# Single-residue variants of a minibinder against a bacterial type II secretion system protein

The target is a type II secretion system protein from bacteria; the chain used here may be only one domain of it.

Target sequence: MTLGLLVAVPVLETQLKRENEEELIFRGQQYVEAIRLYQLKRPGSFPQSLEELTKEKCLRRLYPDPASKSGQWNLLLIPPVTASPGTGAQAGGTDKLLVATPAGLKKISRPQIVGVVSSSPEKSVRIYDGEEYYQKWLFYYGQTPGKKPQLIYQTAEK

Starting minibinder sequence: MLKIFIEKDDDGWWWLGARRPGTDEEGLPPNRSESIKTPLSDEEIVEYFLDLLRKNGFTEEYEIIN

Structure prediction before any mutation:
């Protein structure tokens, strides 16, 4: 049925995308749970790499990003405190998150990873925490639904 | 239904997980994970994790997946 094939293919593709989105959310939340366990085992510290999560028995294996072609997650970091007289009293914590690629992470001294986010720029089918783009679906330790941190993208030019 | 995963690795660590499958609802914590190295028996680790889940608000019916 040529007509049935034309209709069934788009429906199948949407269903497969929804299933992939459920997996994306599951995997993202595995990293949040792993970082929570890391905090219990090493209070006051955050992992400097995702591999540290497996080494510390916080995560069984590193799950790839199922929405990106490379499978690589971008990393959510606590922004480094910039020493600046008169302005160093701003609130830290989860108000601002630095977004880094894996390559950009290697250029950061003593990074503090609090979560992951998909590197995919694609639009989602479902809405997660009010967002319709995978690169805005944040998975991080201390996240409160509906509260949106300011995202600071790493200047990884050149 | 809550899906519970319990596995012991070659290093003697228990890996414990709970997942709410098919969750599309915003704001629900769909997963809980624990890792622990302990001499508990298979039956004792199950009771340990179920108690932990109940204390953390995971009180629905469950199925253990091997």
């Amino acid at each position: 049925m040529t007509l049935g094939l034309l209709v069934a293919v788009p429906v199948l593709e949407t269903q497969l995308k929804r299933e992939n989105e459920e997996e994306l959310i599951f995997r993202g939340q595995q990293y949040v749970e792993a970082i929570r366990l890391y905090q219990l085992k090493r209070p006051g510290s955050f992992p400097q790499s995702l591999e540290e999560l497996t080494k510390e028995k916080c995560l069984r294996r590193l799950y790839p990003d199922p929405a990106s072609k490379s499978g690589q997650w971008n990393l959510l970091l606590i922004p480094p405190v910039t020493a600046s007289p008169g302005t160093g009293a701003q609130a830290g914590g989860t108000d601002k998150l630095l977004v880094a690629t894996p390559a950009g992470l290697k250029k950061i001294s003593r990074p503090q990873i609090v979560g992951v986010v998909s590197s995919s720029p694609e639009k989602s089918v479902r809405i997660y925490d009010g967002e319709e783009y995978y690169q805005k679906w944040l998975f991080y330790y201390g996240q409160t639904p509906g509260k949106k941190p300011q995202l600071i993208y790493q200047t990884a030019e050149k | 239904m809550l899906k519970i995963f319990i596995e012991k690795d070659d290093d003697g660590w228990w890996w414990l997980g709970a997942r709410r499958p098919g969750t599309d609802e915003e704001g629900l914590p769909p997963n809980r994970s624990e890792s622990i190295k302990t001499p508990l028996s298979d039956e004792e680790i199950v009771e340990y994790f179920l108690d932990l889940l109940r204390k953390n608000g995971f009180t629905e019916e469950y199925e253990i997946i091997n």

Every structure and every binding outcome described below was computed by a model, and none has been measured in the laboratory.

## G17→I

For the binder in complex with the target, the G17→I variant is predicted to be a strongly affinity-reducing change, so the starting design remains the current lead. G17 lies in the binder's second strand and has no lasting contact with the target. With isoleucine there, the model no longer settles on a trustworthy placement of the binder, so no new contacts can be read. The lead's contacts do not explain the size of the loss.

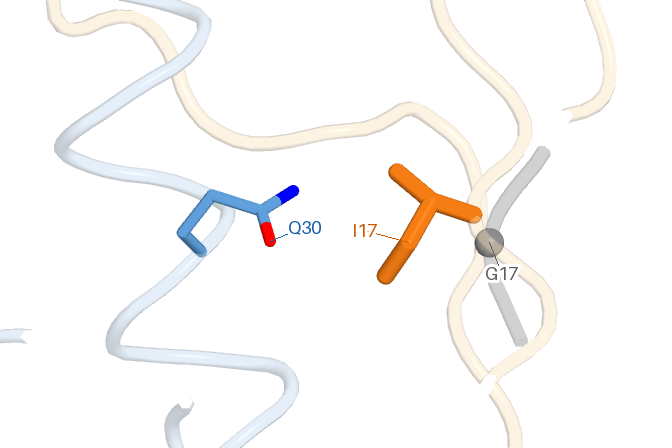
G17→I laid onto the earlier design's pose, with the old side chain in gray, the new one in orange and the target's Q30 in blue. Here and below, any dashes link polar atoms that lie close in one sampled model; only those that persist from model to model count as bonds in the text.

## D9→Y

Relative to the current lead, D9→Y seems to disfavor complex formation with the target strongly, as modelled, and it is not kept. D9, in the binder's first strand, forms a salt bridge with the target's K57. The variant has no reliable predicted pose, so the new contacts of Y9 are unknown. A likely reason is charge: tyrosine is neutral and cannot replace aspartate as a partner for lysine.

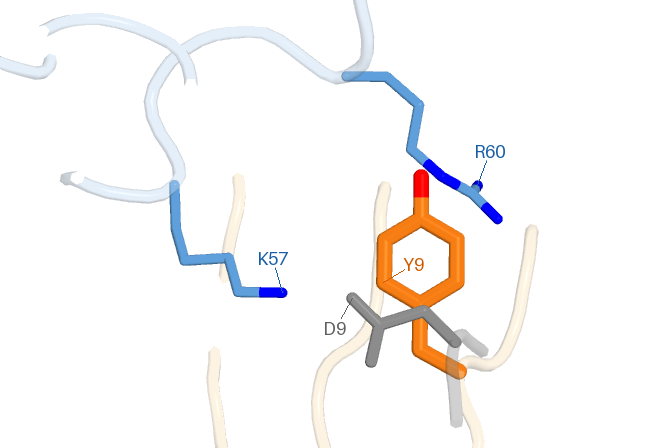
D9→Y laid onto the earlier design's pose, with the target's K57 and R60 drawn.

## E34→N

Relative to the current lead, E34→N makes the binder a much poorer predicted binder of the target, and the starting design still stands. E34 sits in the binder's third strand, where its carboxylate pairs with the target's R36 in a salt bridge. Asparagine is polar but uncharged, so it cannot keep that ionic pair, which may be why the prediction falls. The model offers no dependable pose for N34.

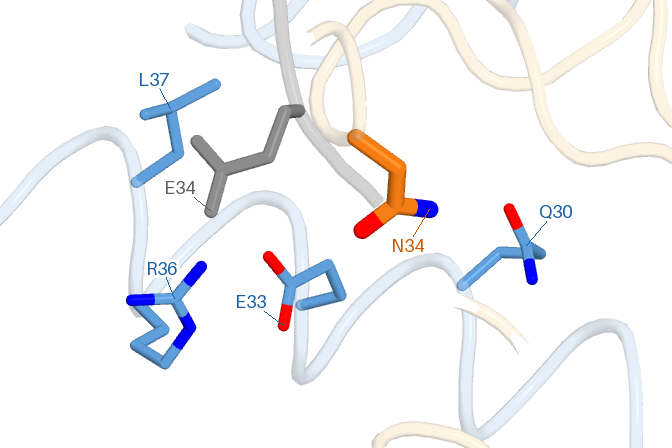
E34→N, with the target's Q30, E33, R36 and L37 drawn.

## P29→K

If P29→K is tested, it should come out far ahead of the current lead, according to the prediction; it is carried forward. P29 is in a binder loop and makes no steady contact with the target. K29 gains a hydrogen bond from its own backbone to the target's Q29, and the binder's D11 now also packs on the target's K57. Proline's backbone has less capacity for hydrogen bonding than lysine's, which may account for part of the gain. The lysine side chain itself has no listed contact, so its charge cannot be credited.

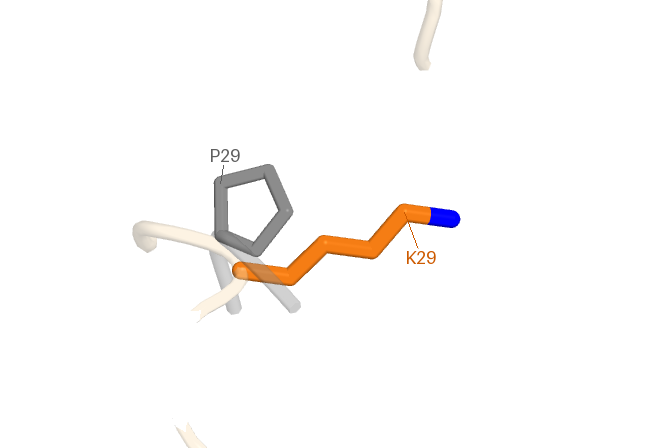
P29→K, with no target residue close enough to be drawn.

## E34→L

For the binder in complex with the target, the E34→L variant is a strongly affinity-reducing change by prediction, and it is dropped. The lead, now carrying K29, still has the salt bridge between E34 and the target's R36. Leucine is similar in size to glutamate but carries no charge, so the pairing with arginine is probably lost. Again the model finds no pose firm enough to show what the new side chain does.

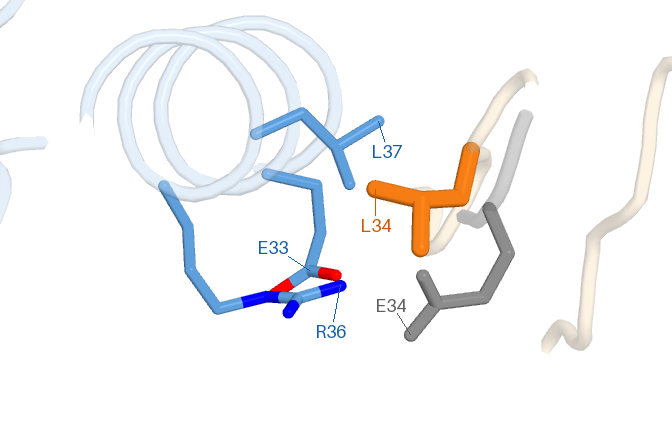
E34→L laid onto the earlier design's pose, with the target's E33, R36 and L37 drawn.

## G22→F

Relative to the current lead, G22→F seems to favor complex formation with the target, a clear predicted gain, and it joins P29→K in the lead. G22 is a loop residue whose backbone hydrogen-bonds to the target's E22. In the variant, the listed contacts are instead packing of F22 on the target's E22, I25 and R126. Glycine has no side chain to bury, so the likely benefit is the added aromatic surface, which can rest against both an aliphatic residue and an arginine.

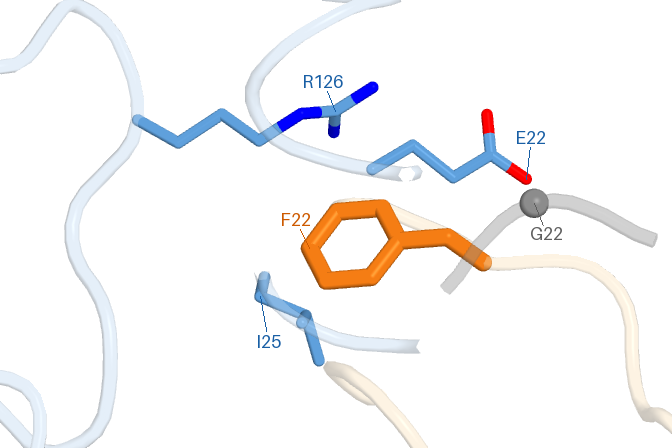
G22→F, with the target's E22, I25 and R126 drawn.

## E34→K

Relative to the current lead, E34→K makes the binder a poorer predicted binder of the target, and it is not adopted. The salt bridge to the target's R36 disappears, and K34 finds no steady contact of its own. Other positions shift too: R32 gains a salt bridge with the target's E33, while D9 and D11 both lose theirs with K57, and W15 no longer packs on C58. Placing a positive charge near the target's arginine is plausibly unfavorable, although the drop is plain rather than large.

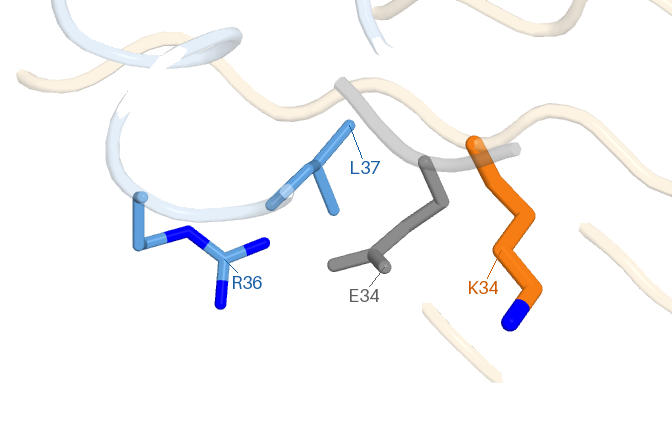
E34→K, with the target's R36 and L37 drawn.

## N31→S

If N31→S is tested, it should come out level with the current lead, the model suggests, so the lead is left unchanged. N31, in the loop before the third strand, hydrogen-bonds to the target's Q29. The shorter serine makes only marginal contact with the target's Q29, Q30 and E33, and F22 stops packing on E22. The expected cost of losing a hydrogen bond does not appear, perhaps because that bond contributes little.

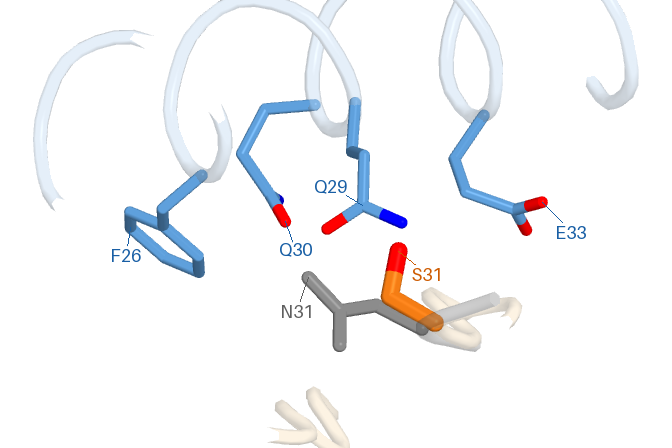
N31→S, with the target's F26, Q29, Q30 and E33 drawn.

## W15→I

For the binder in complex with the target, the W15→I variant is predicted to be a strongly affinity-reducing change, and W15 stays. This second-strand tryptophan packs across the target's K57, C58, L59 and R60; isoleucine reaches only R60. F5 and N31 pick up packing on the target's F26 and Q29, but F22 loses its contact with E22 and S33 its hydrogen bond to Q30. The simplest inference is that isoleucine is too small to cover the surface the indole covers.

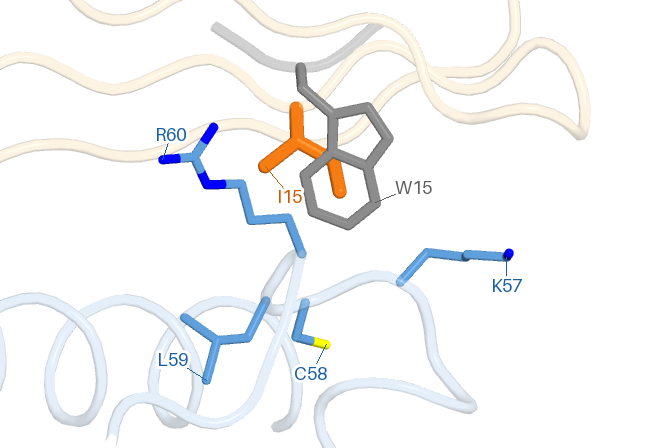
W15→I, with the target's K57, C58, L59 and R60 drawn.

## R32→Q

Relative to the current lead, R32→Q seems to disfavor complex formation with the target, with a large predicted drop, and it is rejected. R32, in the third strand, looks awkward on paper because it lies close to the like-charged R36 of the target, yet it also packs on that residue. Q32 has only slight contact with the target's E33 and R36. E34 loses its salt bridge with R36, S33 its hydrogen bond to Q30, and F22 its packing on E22. Relieving the like charges brings no predicted benefit; the shorter side chain's lost packing may matter more.

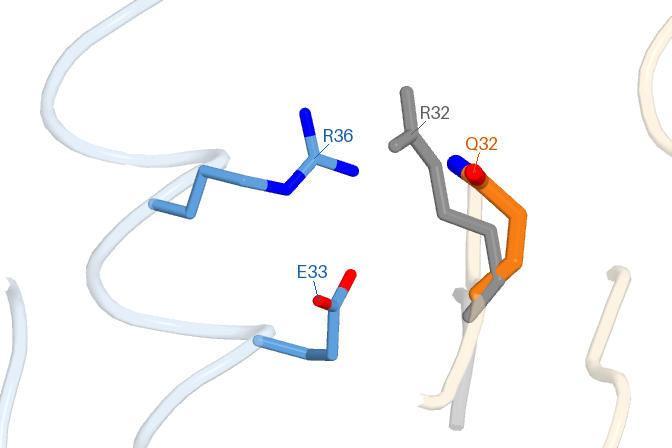
R32→Q, with the target's E33 and R36 drawn.

## R32→E

Relative to the current lead, R32→E makes the binder a far poorer predicted binder of the target, and R32 is retained. The result is instructive because E32 does form a salt bridge with the target's R36, and S33 gains a hydrogen bond to E33. Against this, R19 loses its salt bridge with the target's E23, S33 its hydrogen bond to Q30, and F22 its packing on E22. As with glutamine, the packing of a long arginine side chain on R36 is gone, which may outweigh the new ionic pair.

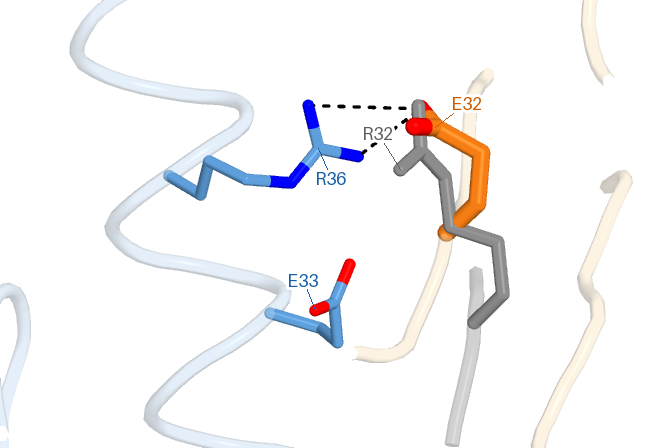
R32→E, with the target's E33 and R36 drawn.

## S35→G

If S35→G is tested, it should come out far behind the current lead, on the model's evidence, and the swap is discarded. The side chain of S35, in the third strand, hydrogen-bonds to the target's K41 and to the backbone of its K57. Glycine has no side chain and so cannot make either bond, a probable cause of the loss. The variant's pose is too uncertain to reveal anything more.

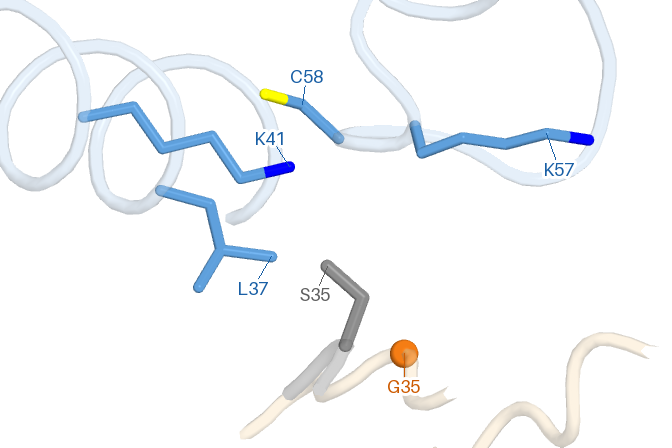
S35→G, with the target's L37, K41, K57 and C58 drawn.

## G17→I, with K29 and F22 in place

For the binder in complex with the target, the G17→I variant is now an affinity-enhancing change by prediction, a clear gain, and it enters the lead. The same swap was predicted to be highly damaging in the starting design. Here I17 packs on the target's F26, while F22 gives up its packing on E22. Contact between two hydrophobic side chains is a reasonable source of the gain. Why the outcome reverses is unclear: the background differs by both K29 and F22, and no variant separates their effects.

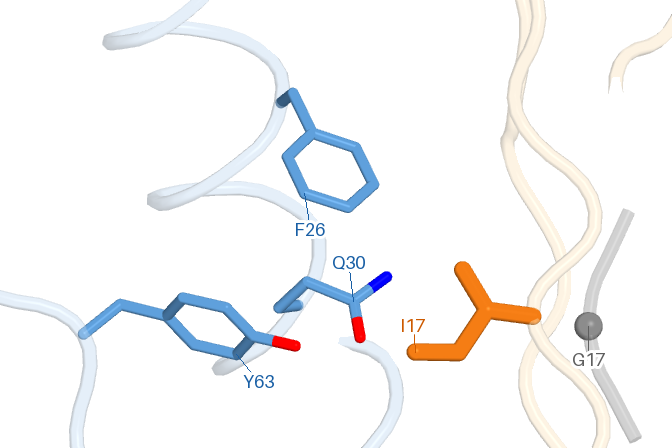
G17→I in the later background, with the target's F26, Q30 and Y63 drawn.

## S33→L

Relative to the current lead, S33→L seems to disfavor complex formation with the target strongly, as computed, and S33 remains. This third-strand serine hydrogen-bonds to the target's Q30, makes backbone hydrogen bonds to E33 and R36, and packs on E33. Leucine is bulkier and cannot hydrogen-bond through its side chain, so it probably suits these polar surroundings badly. No confident arrangement emerges for the variant.

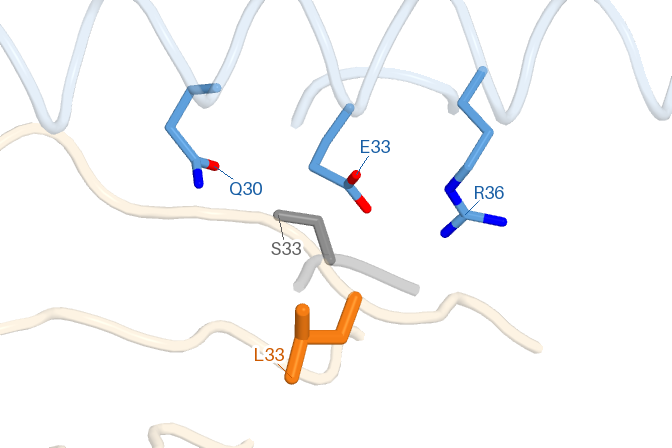
S33→L laid onto the earlier design's pose, with the target's Q30, E33 and R36 drawn.

## D24→S

Relative to the current lead, D24→S makes the binder an equivalent binder of the target, as far as the model can tell, and the lead does not change. In the lead, the loop residue D24 forms a salt bridge with the target's R18. Serine, being uncharged, gives that up and only grazes I127. The ionic pair therefore seems to add little here, possibly because it sits in a flexible or exposed region, though the contacts cannot confirm this.

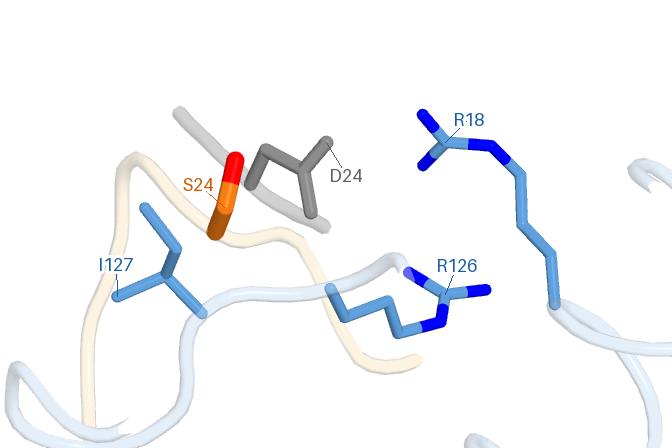
D24→S, with the target's R18, R126 and I127 drawn.

## W13→P

If W13→P is tested, it should come out far behind the current lead, the prediction indicates, and it is not carried forward. W13 is in the second strand and packs on the target's K57. P13 still packs there, but D9 trades its salt bridge with K57 for one with R60, and D11 loses its own with K57. Proline generally fits poorly within a strand, so a disturbed backbone is a plausible cause.

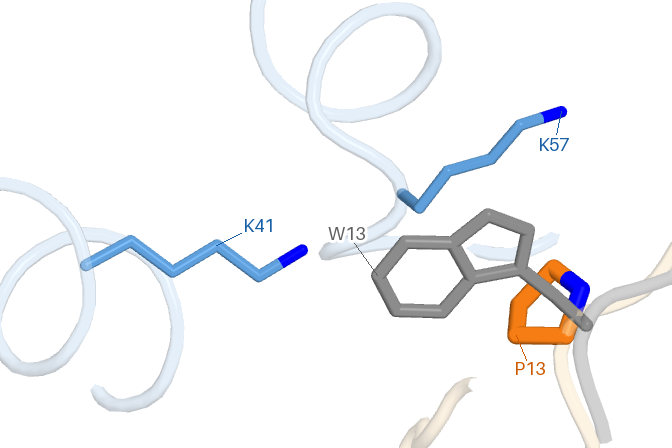
W13→P, with the target's K41 and K57 drawn.

## The final design

The overall best design is the starting binder with P29→K, G22→F and G17→I. It is predicted to bind far better than the start, with a confidently modelled interface.

Final minibinder sequence: MLKIFIEKDDDGWWWLIARRPFTDEEGLKPNRSESIKTPLSDEEIVEYFLDLLRKNGFTEEYEIIN

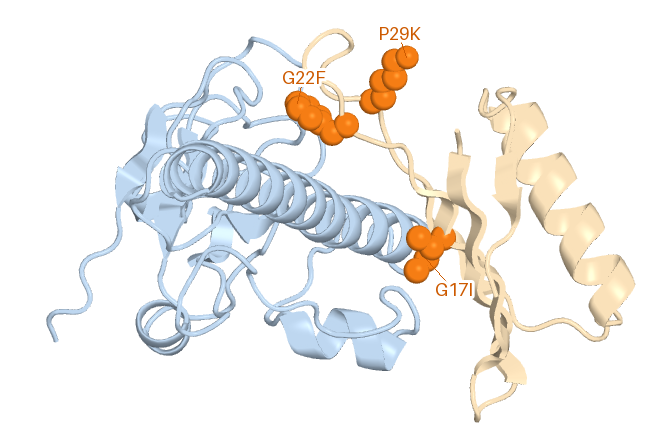
The whole final complex, with the target in pale blue, the binder in pale orange and the side chains that differ from the start shown as orange spheres.

## What this target wants from a binder

The predictions favor a binder that matches the target's charged residues and covers the surfaces between them. Around the target's K57 to R60 loop, they favor a broad aromatic at position 15, tryptophan at 13 and an acid at 9. Isoleucine at 15, proline at 13 and tyrosine at 9 are best avoided.

Along the target's helices, position 34 calls for glutamate facing R36: neutral and positive replacements all fare worse. Position 32 favors arginine despite the nearby like charge, a warning against judging a site by charge alone. Positions 33 and 35 favor small, hydrogen-bonding serine; leucine at 33 and glycine at 35 are both predicted to be costly.

At position 22, phenylalanine is favored over glycine beside I25 and R126. At 29, lysine is favored over proline, though whether other residues would serve as well is untested. Isoleucine at 17 is favored against F26 only in the later background, so it should be judged together with its neighbors. Positions 24 and 31 appear more tolerant, since serine at either one is predicted to cost little.